The target was a transcriptional regulator of the ArsR family from Gammaproteobacteria. Its binding site was largely helical and combined a hydrophobic surface with charged side chains and short stretches of loop.

Target sequence: MPMSIAPEKLFRLLSDSTRLRSVLLLRAEGRLCVCELTHALEVSQPKISRHLAQLRDAGLVTDERRGQWVHYRLADGLPDWVRRVIEAVGEGTGVPWKAAQQRLGGMPNRPSLS

Starting sequence of the 74-residue minibinder: NSHLSKKAQRKLRKAKRREIKLGFKAWAIAVTGKGFPIEEDKDDVSNDELRYMEIALEAFARIIGEVLRARAAQ

The two are predicted to dock like this:
Amino acid sequence: MPMSIAPEKLFRLLSDSTRLRSVLLLRAEGRLCVCELTHALEVSQPKISRHLAQLRDAGLVTDERRGQWVHYRLADGLPDWVRRVIEAVGEGTGVPWKAAQQRLGGMPNRPSLS
Amino acid sequence: NSHLSKKAQRKLRKAKRREIKLGFKAWAIAVTGKGFPIEEDKDDVSNDELRYMEIALEAFARIIGEVLRARAAQ
């Protein structure tokens, strides 16, 4: 069986607004560091770091050091139903999700841009 | 005016957040027989964040419903 997430764990993980928004932003942007998520979501760095660790430990995101920054992305090979949930939520979100993307687009010296 | 105080509004939003989290737990129980503890969060929550969470709960319900109906049709 490829990587799997117990369904009750996914329900718990995505029932938190900060983790949910992090996943949606990573879906849209591909790859982001903690500072970008902190900026876009307007939450403290310790809170973002704690939530990213939970997402990583569950296998929903992966991390990679690129230069002086750790970057996060959605894990490859997520089960189909997990991908479908994330896509459905992304399709249904509106102004709050878009506002976070807009804040990110205005961020100076973004580490993820190459 | 008929609006609640800022403190009362924050309390209502936090109560709504908990209600939505209980919805996720209820779906977890319905699908797997297992729940999870509701995580306490002292931070304020915005109406926009609550809308995100409601959309997510609705998407979970729709996707799970599709899976269950597909199984029943087989």
């Amino acid at each position: 069986m490829p990587m799997s997430i117990a369904p009750e764990k996914l329900f718990r993980l995505l029932s938190d607004s900060t983790r949910l928004r992090s996943v949606l932003l990573l879906r849209a942007e591909g790859r982001l560091c903690v500072c970008e998520l902190t900026h876009a979501l307007e939450v403290s760095q310790p809170k973002i770091s704690r939530h990213l660790a939970q997402l990583r430990d569950a296998g929903l995101v992966t991390d990679e050091r690129r230069g002086q920054w750790v970057h996060y992305r959605l894990a490859d090979g997520l089960p189909d139903w997990v991908r479908r949930v994330i896509e459905a939520v992304g399709e249904g979100t509106g102004v709050p999700w878009k506002a976070a993307q807009q804040r990110l687009g205005g961020m100076p010296n973004r580490p993820s841009l190459s | 005016n008929s609006h609640l105080s800022k403190k009362a509004q924050r309390k209502l939003r936090k109560a709504k957040r908990r209600e939505i989290k209980l919805g996720f737990k209820a779906w977890a129980i319905a699908v797997t027989g297992k729940g999870f503890p509701i995580e306490e969060d002292k931070d304020d929550v915005s109406n926009d964040e609550l809308r995100y969470m409601e959309i997510a709960l609705e998407a979970f319900a729709r996707i799970i419903g599709e899976v269950l109906r597909a199984r029943a049709a087989q």

The binder's first helix lay against target Pro7, Glu8, Phe11 and Ser15, and the following loop reached target Arg12, Arg19 and Lys47. Its second helix ran from target Arg21 and Pro96, across Leu20 and Val89, to Arg84. All structures and effects on binding described here were computed, and none was tested by experiment. Each variant was built on, and compared with, the best design at that point, termed the reference.

## F36Y

In the binder's loop, Phe36 rested against target Phe11 and Arg12. With tyrosine in its place, predicted affinity was higher, and the variant became the reference. The ring kept both neighbours, while binder Asp41 lost its salt bridge to target Lys47. A hydroxyl may suit the polar surroundings of an arginine, but no new contact accounted for the gain.

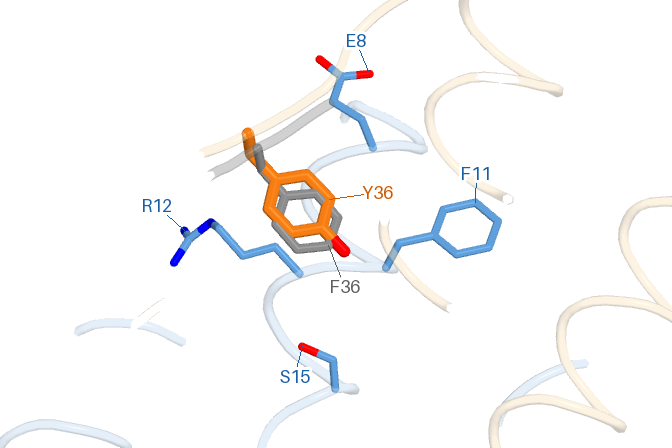
F36Y, with the old side chain in gray, the new one in orange, and target Glu8, Phe11, Arg12 and Ser15 in blue. Each close-up shows one of several predicted models, with close polar atoms joined by dashes; a bond that most other predictions lack is treated as absent in the text.

## Y52L

Tyr52, on the binder's second helix, contacted target Thr93 and Pro96. Its replacement by leucine was predicted to be beneficial and was carried forward alongside F36Y. Leu52 lay among target Leu20, Arg21, Leu24, Pro96 and Trp97. Binder Asp48 also gained contact with target Pro96, while binder Ala59 lost contact with target Ala88. The smaller side chain probably fitted this recess more easily than an aromatic ring.

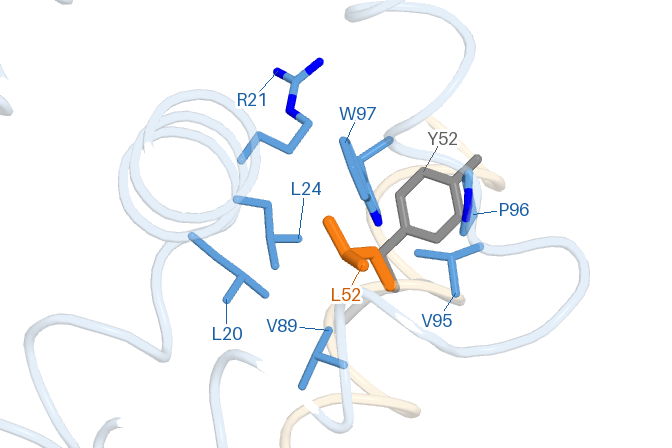
Y52L with target Leu20, Arg21, Leu24, Pro96 and Trp97.

## F24D+M53N

Phe24 on the binder's first helix lay against target Phe11 and Ser15, and Met53 on the second touched target Ser17. By the model, the variant was far less likely to bind, and it could not be placed reliably on the target. Exchanging two nonpolar side chains for shorter, polar ones plausibly removed packing and put a charge beside target Phe11, although the effects of the two replacements could not be separated.

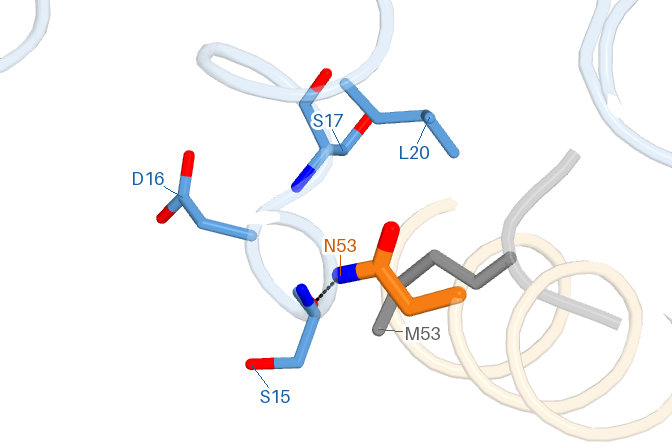
M53N with target Ser15, Asp16, Ser17 and Leu20.

## I63L

Ile63, on the binder's second helix, sat against target Trp81, Arg84 and Val85. Leucine was predicted to be neutral there and was not retained. It stayed in contact with target Arg84 and Val85, though not Trp81, suggesting that the exact branching of a hydrophobic side chain of this size mattered little.

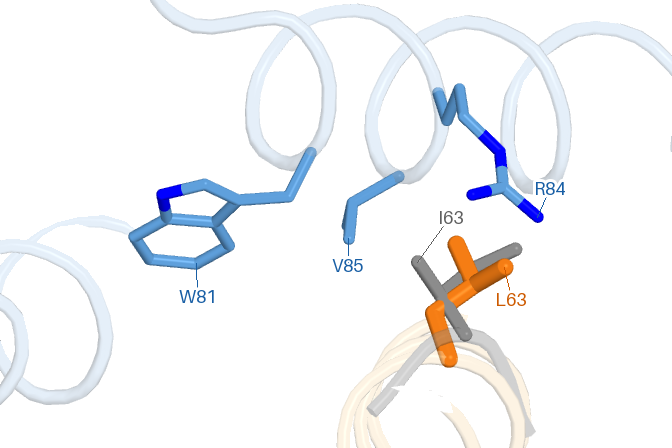
I63L with target Trp81, Arg84 and Val85.

## T32K

Near the end of the binder's first helix, Thr32 touched target Pro7. The lysine variant was predicted to bind more weakly. Lys32 formed a salt bridge with target Glu8, and binder Val31 took up the contact with target Pro7. Because binder Lys34 already paired with that glutamate, a second flexible, positive side chain may have added too little to make up for the compact threonine.

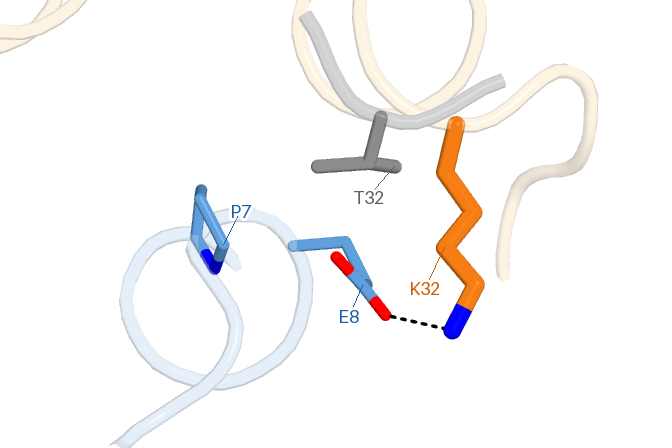
T32K with target Pro7 and Glu8.

## K34H+A56Y

Lys34 in the binder's loop formed a salt bridge with target Glu8, while Ala56 on the second helix faced target Leu20 and Val89. Together, the replacements were expected to reduce affinity greatly, and no dependable complex emerged. Tyrosine may have been too large for the space alanine occupied, and histidine, being mostly uncharged, would be a poorer partner for glutamate. Either or both could have been responsible.

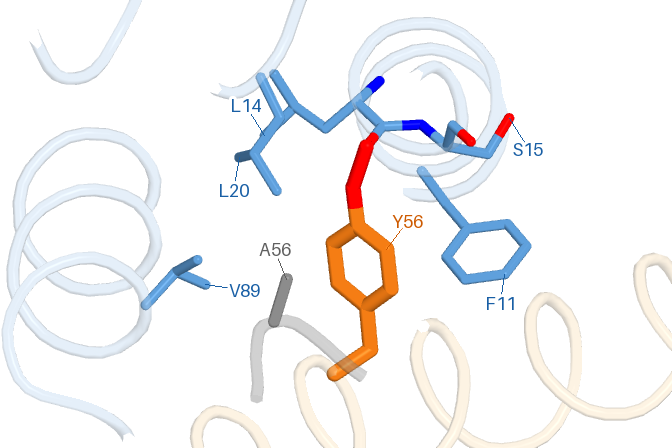
A56Y with target Phe11, Leu14, Ser15, Leu20 and Val89.

## L52D

In the reference, binder Leu52 was surrounded by target Leu20, Arg21, Leu24, Pro96 and Trp97. Aspartate left predicted affinity about the same, so leucine stayed. Asp52 touched only target Pro96 and Trp97, but formed a hydrogen bond to the backbone of the latter, and binder Ile55 gained contact with target Val95. These interactions may have offset the lost packing. The result suggested that leucine's advantage over tyrosine owed more to size than to hydrophobicity.

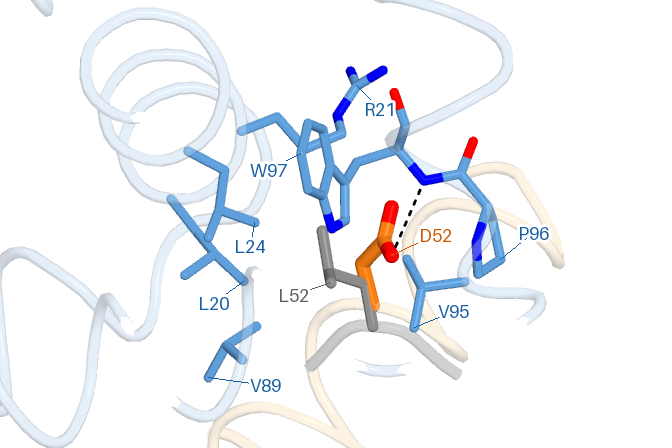
L52D with target Leu20, Arg21, Leu24, Val95, Pro96 and Trp97.

## R51L

Arg51, on the binder's second helix, had no persistent contact with the target in the reference. The replacement was predicted to be neutral and was not adopted. Leucine found no lasting partner either, so neither charge nor nonpolar surface at this position appeared to contribute much.

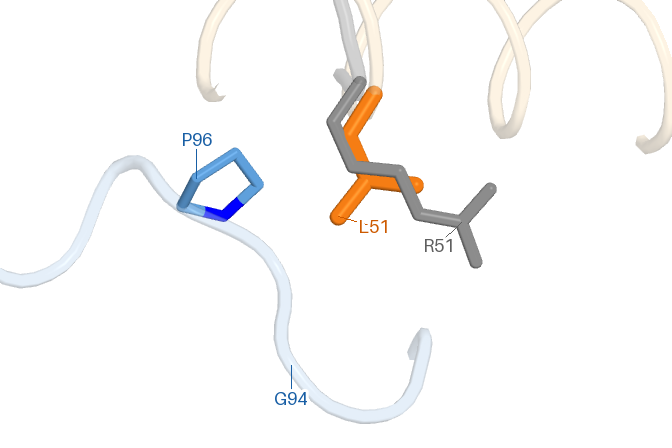
R51L with target Gly94 and Pro96.

## K21S

Lys21, on the binder's first helix, only grazed target Ser15 and Asp16. Predicted affinity was much lower with serine, which kept just a marginal contact with target Ser15. The contacts did not explain so large an effect. Lysine may have offered longer-range attraction to target Asp16, or supported the helix better than serine did.

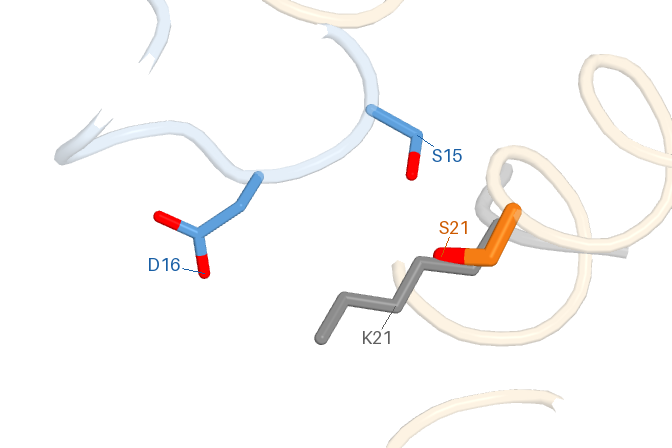
K21S with target Ser15 and Asp16.

## F24L+A28H

These positions lay one turn apart on the binder's first helix, where Phe24 met target Phe11 and Ser15, and Ala28 met target Glu8 and Phe11. The pair of replacements was predicted to be strongly deleterious, and the binder's placement became uncertain. Loss of aromatic packing and crowding by histidine were both plausible causes, but this variant did not distinguish them.

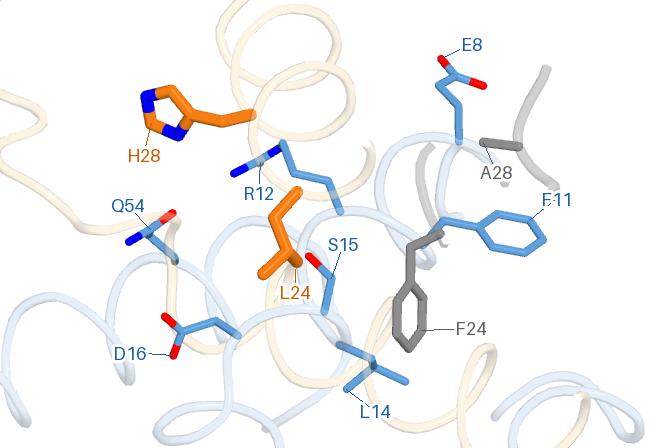
F24L+A28H laid onto the pose of the reference, with target Glu8, Phe11, Leu14 and Ser15.

## K34R

Binder Lys34 lay against target Glu8 and paired with its carboxylate. The arginine variant was predicted to bind about as tightly, leaving the reference unchanged. Arg34 preserved the salt bridge, and binder Leu52 picked up a contact with target Thr93. Either long, positive side chain seemed able to serve this part of the loop.

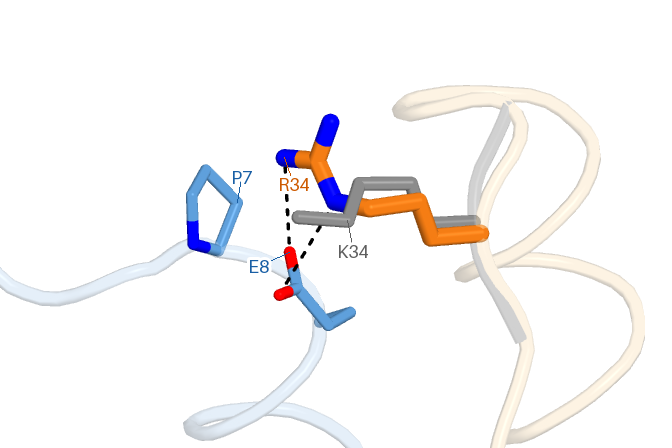
K34R with target Pro7 and Glu8.

## D43E

Further along the binder's loop, Asp43 formed a salt bridge with target Lys47. Glutamate was expected neither to enhance nor to reduce affinity appreciably, and aspartate was kept. The salt bridge persisted, presumably because the loop and the flexible lysine could accommodate an extra methylene group.

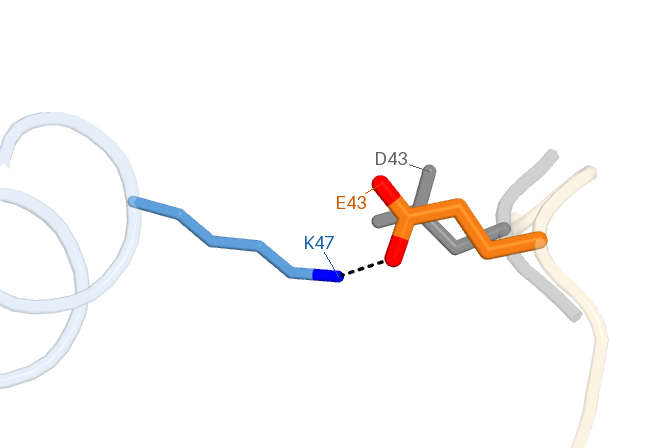
D43E with target Lys47.

## D48T

Asp48, near the start of the binder's second helix, touched target Pro96. Threonine made the binder much less likely to bind, by the model, and no bound arrangement could be assigned with confidence. The proline contact alone hardly explained this. Aspartate often stabilizes the first turn of a helix through its negative charge, so a neutral, β-branched residue may have disturbed the junction of loop and helix.

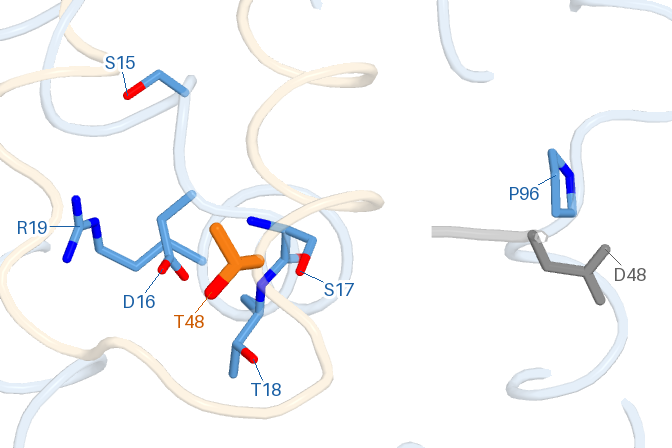
D48T laid onto the pose of the reference, with target Asp16, Ser17, Arg19 and Pro96.

## K25R

Lys25, on the binder's first helix, made no sustained contact with the target. Predicted affinity was essentially unchanged with arginine, which was not carried forward. The new side chain likewise engaged no target residue, consistent with a charge-preserving replacement outside the interface.

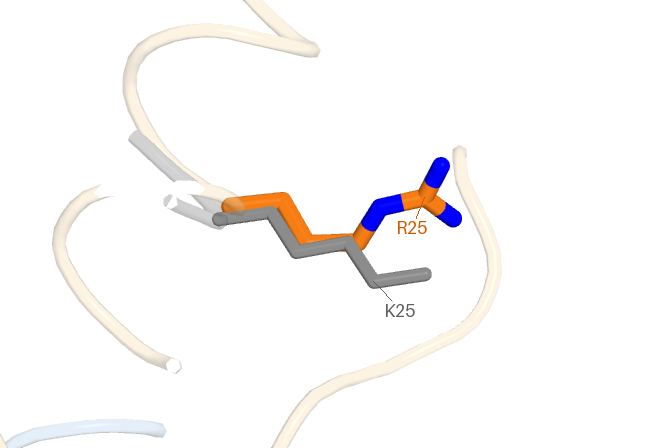
K25R, with no target residue near enough to be drawn.

## I63D

Binder Ile63 occupied the surface formed by target Trp81, Arg84 and Val85. With aspartate there, the variant was predicted to bind far more weakly, and modelling gave no trustworthy complex. Despite the nearby arginine, a short carboxylate probably lost nonpolar packing and was costly to remove from water. Taken with the tolerance of leucine, this pointed to a need for hydrophobic bulk.

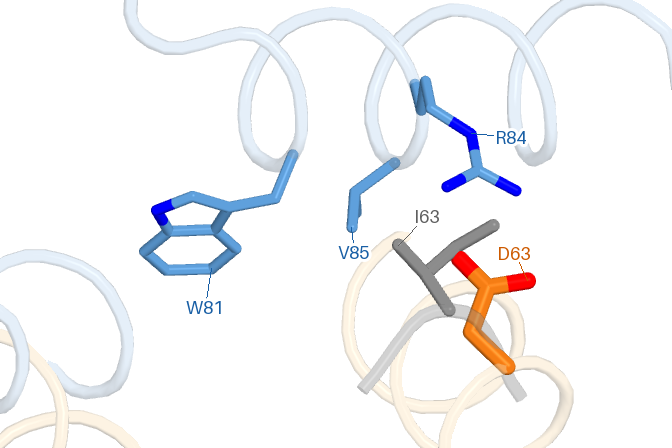
I63D laid onto the pose of the reference, with target Trp81, Arg84 and Val85.

## A28W

Ala28, on the binder's first helix, sat close to target Glu8 and Phe11. Tryptophan was expected to reduce affinity sharply. It contacted target Pro7 and Glu8, while binder Phe24, Trp27 and Thr32 lost their contacts with target Ser15, Phe11 and Pro7, respectively. On the second helix, binder Met53 and Leu57 gained contacts with target Ser15 and Phe11, respectively. The bulky indole appeared to have levered the first helix out of position.

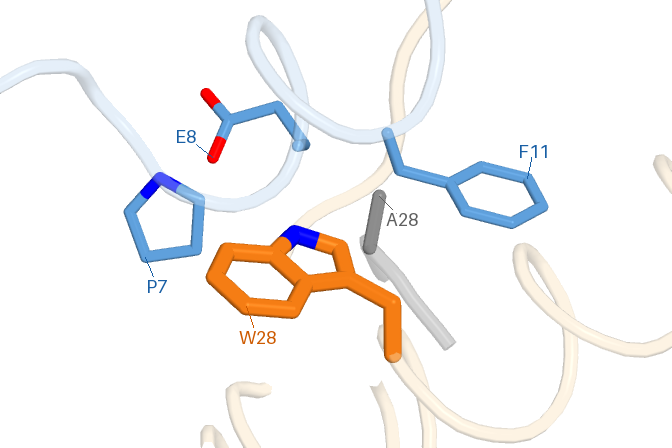
A28W with target Pro7, Glu8 and Phe11.

## W27L+F60S

Trp27 on the binder's first helix lay against target Phe11, and Phe60 on the second contacted target Leu10, Phe11, Leu14 and Val85. The variant was predicted to bind more tightly and became the reference. Leu27 and Ser60 each touched only target Phe11, with which binder Ala28 and Tyr36 lost contact. Binder Val31 reached target Pro7, and binder Arg62 came near the like charge of target Arg84.

These contacts did not readily explain the gain. Removing two large rings may have eased crowding around target Phe11, but neither replacement was examined alone, so the benefit could be assigned only to the pair.

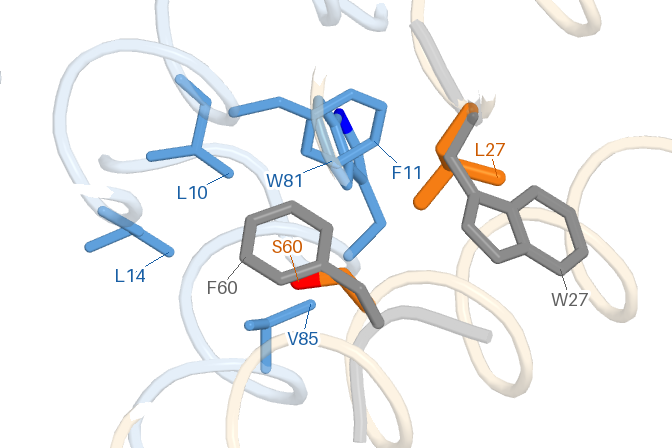
W27L+F60S with target Leu10, Phe11, Leu14, Trp81 and Val85.

## The resulting design and the preferences of the site

The best design carried W27L+F36Y+Y52L+F60S. Its predicted affinity was much higher than that of the starting design, and its interface was modelled with confidence.

Final sequence: NSHLSKKAQRKLRKAKRREIKLGFKALAIAVTGKGYPIEEDKDDVSNDELRLMEIALEASARIIGEVLRARAAQ

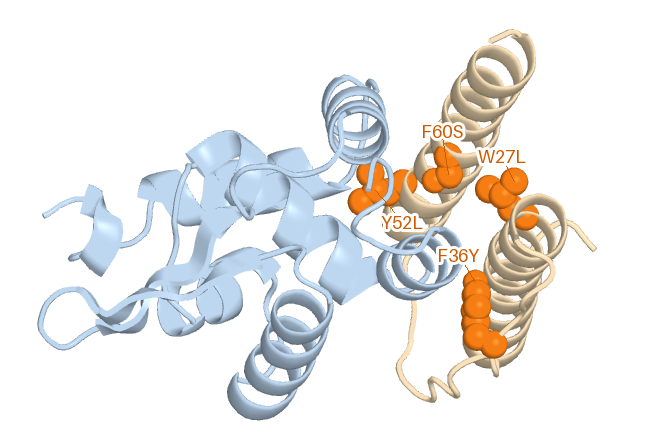
The final complex, with the target in pale blue, the binder in pale orange, and side chains that differ from the start as orange spheres.

On the binder's first helix, the predictions favored nonpolar packing around target Phe11 without excess bulk. Binder Phe24 covered target Phe11, Leu14 and Ser15, and both variants lacking it fared badly, although each carried a second replacement. Binder position 28 favored a small residue, and position 32 favored threonine over lysine. Leucine and serine at binder positions 27 and 60 were jointly preferred to two aromatic residues.

On the binder's second helix, position 63 called for an aliphatic side chain against target Trp81, Arg84 and Val85. Binder position 52, beside target Pro96 and Trp97, favored a residue smaller than tyrosine, with leucine and aspartate about equal. Binder Ala56 and Met53 were retained on the weaker evidence of paired replacements. In the binder's loop, tyrosine was preferred at position 36, while either lysine or arginine at 34 suited target Glu8, and either acidic residue at 43 suited target Lys47. Binder Glu39, Glu49 and Glu66 formed salt bridges with target arginines but were never varied.

The predictions argued against bulk at binder position 28, a negative charge at 63, and the replacement of binder Lys21 by serine or Asp48 by threonine, however sparse the contacts of those two residues. Overall, they favored well-fitting side chains of moderate size over the target's hydrophobic surface, with complementary charges kept around it.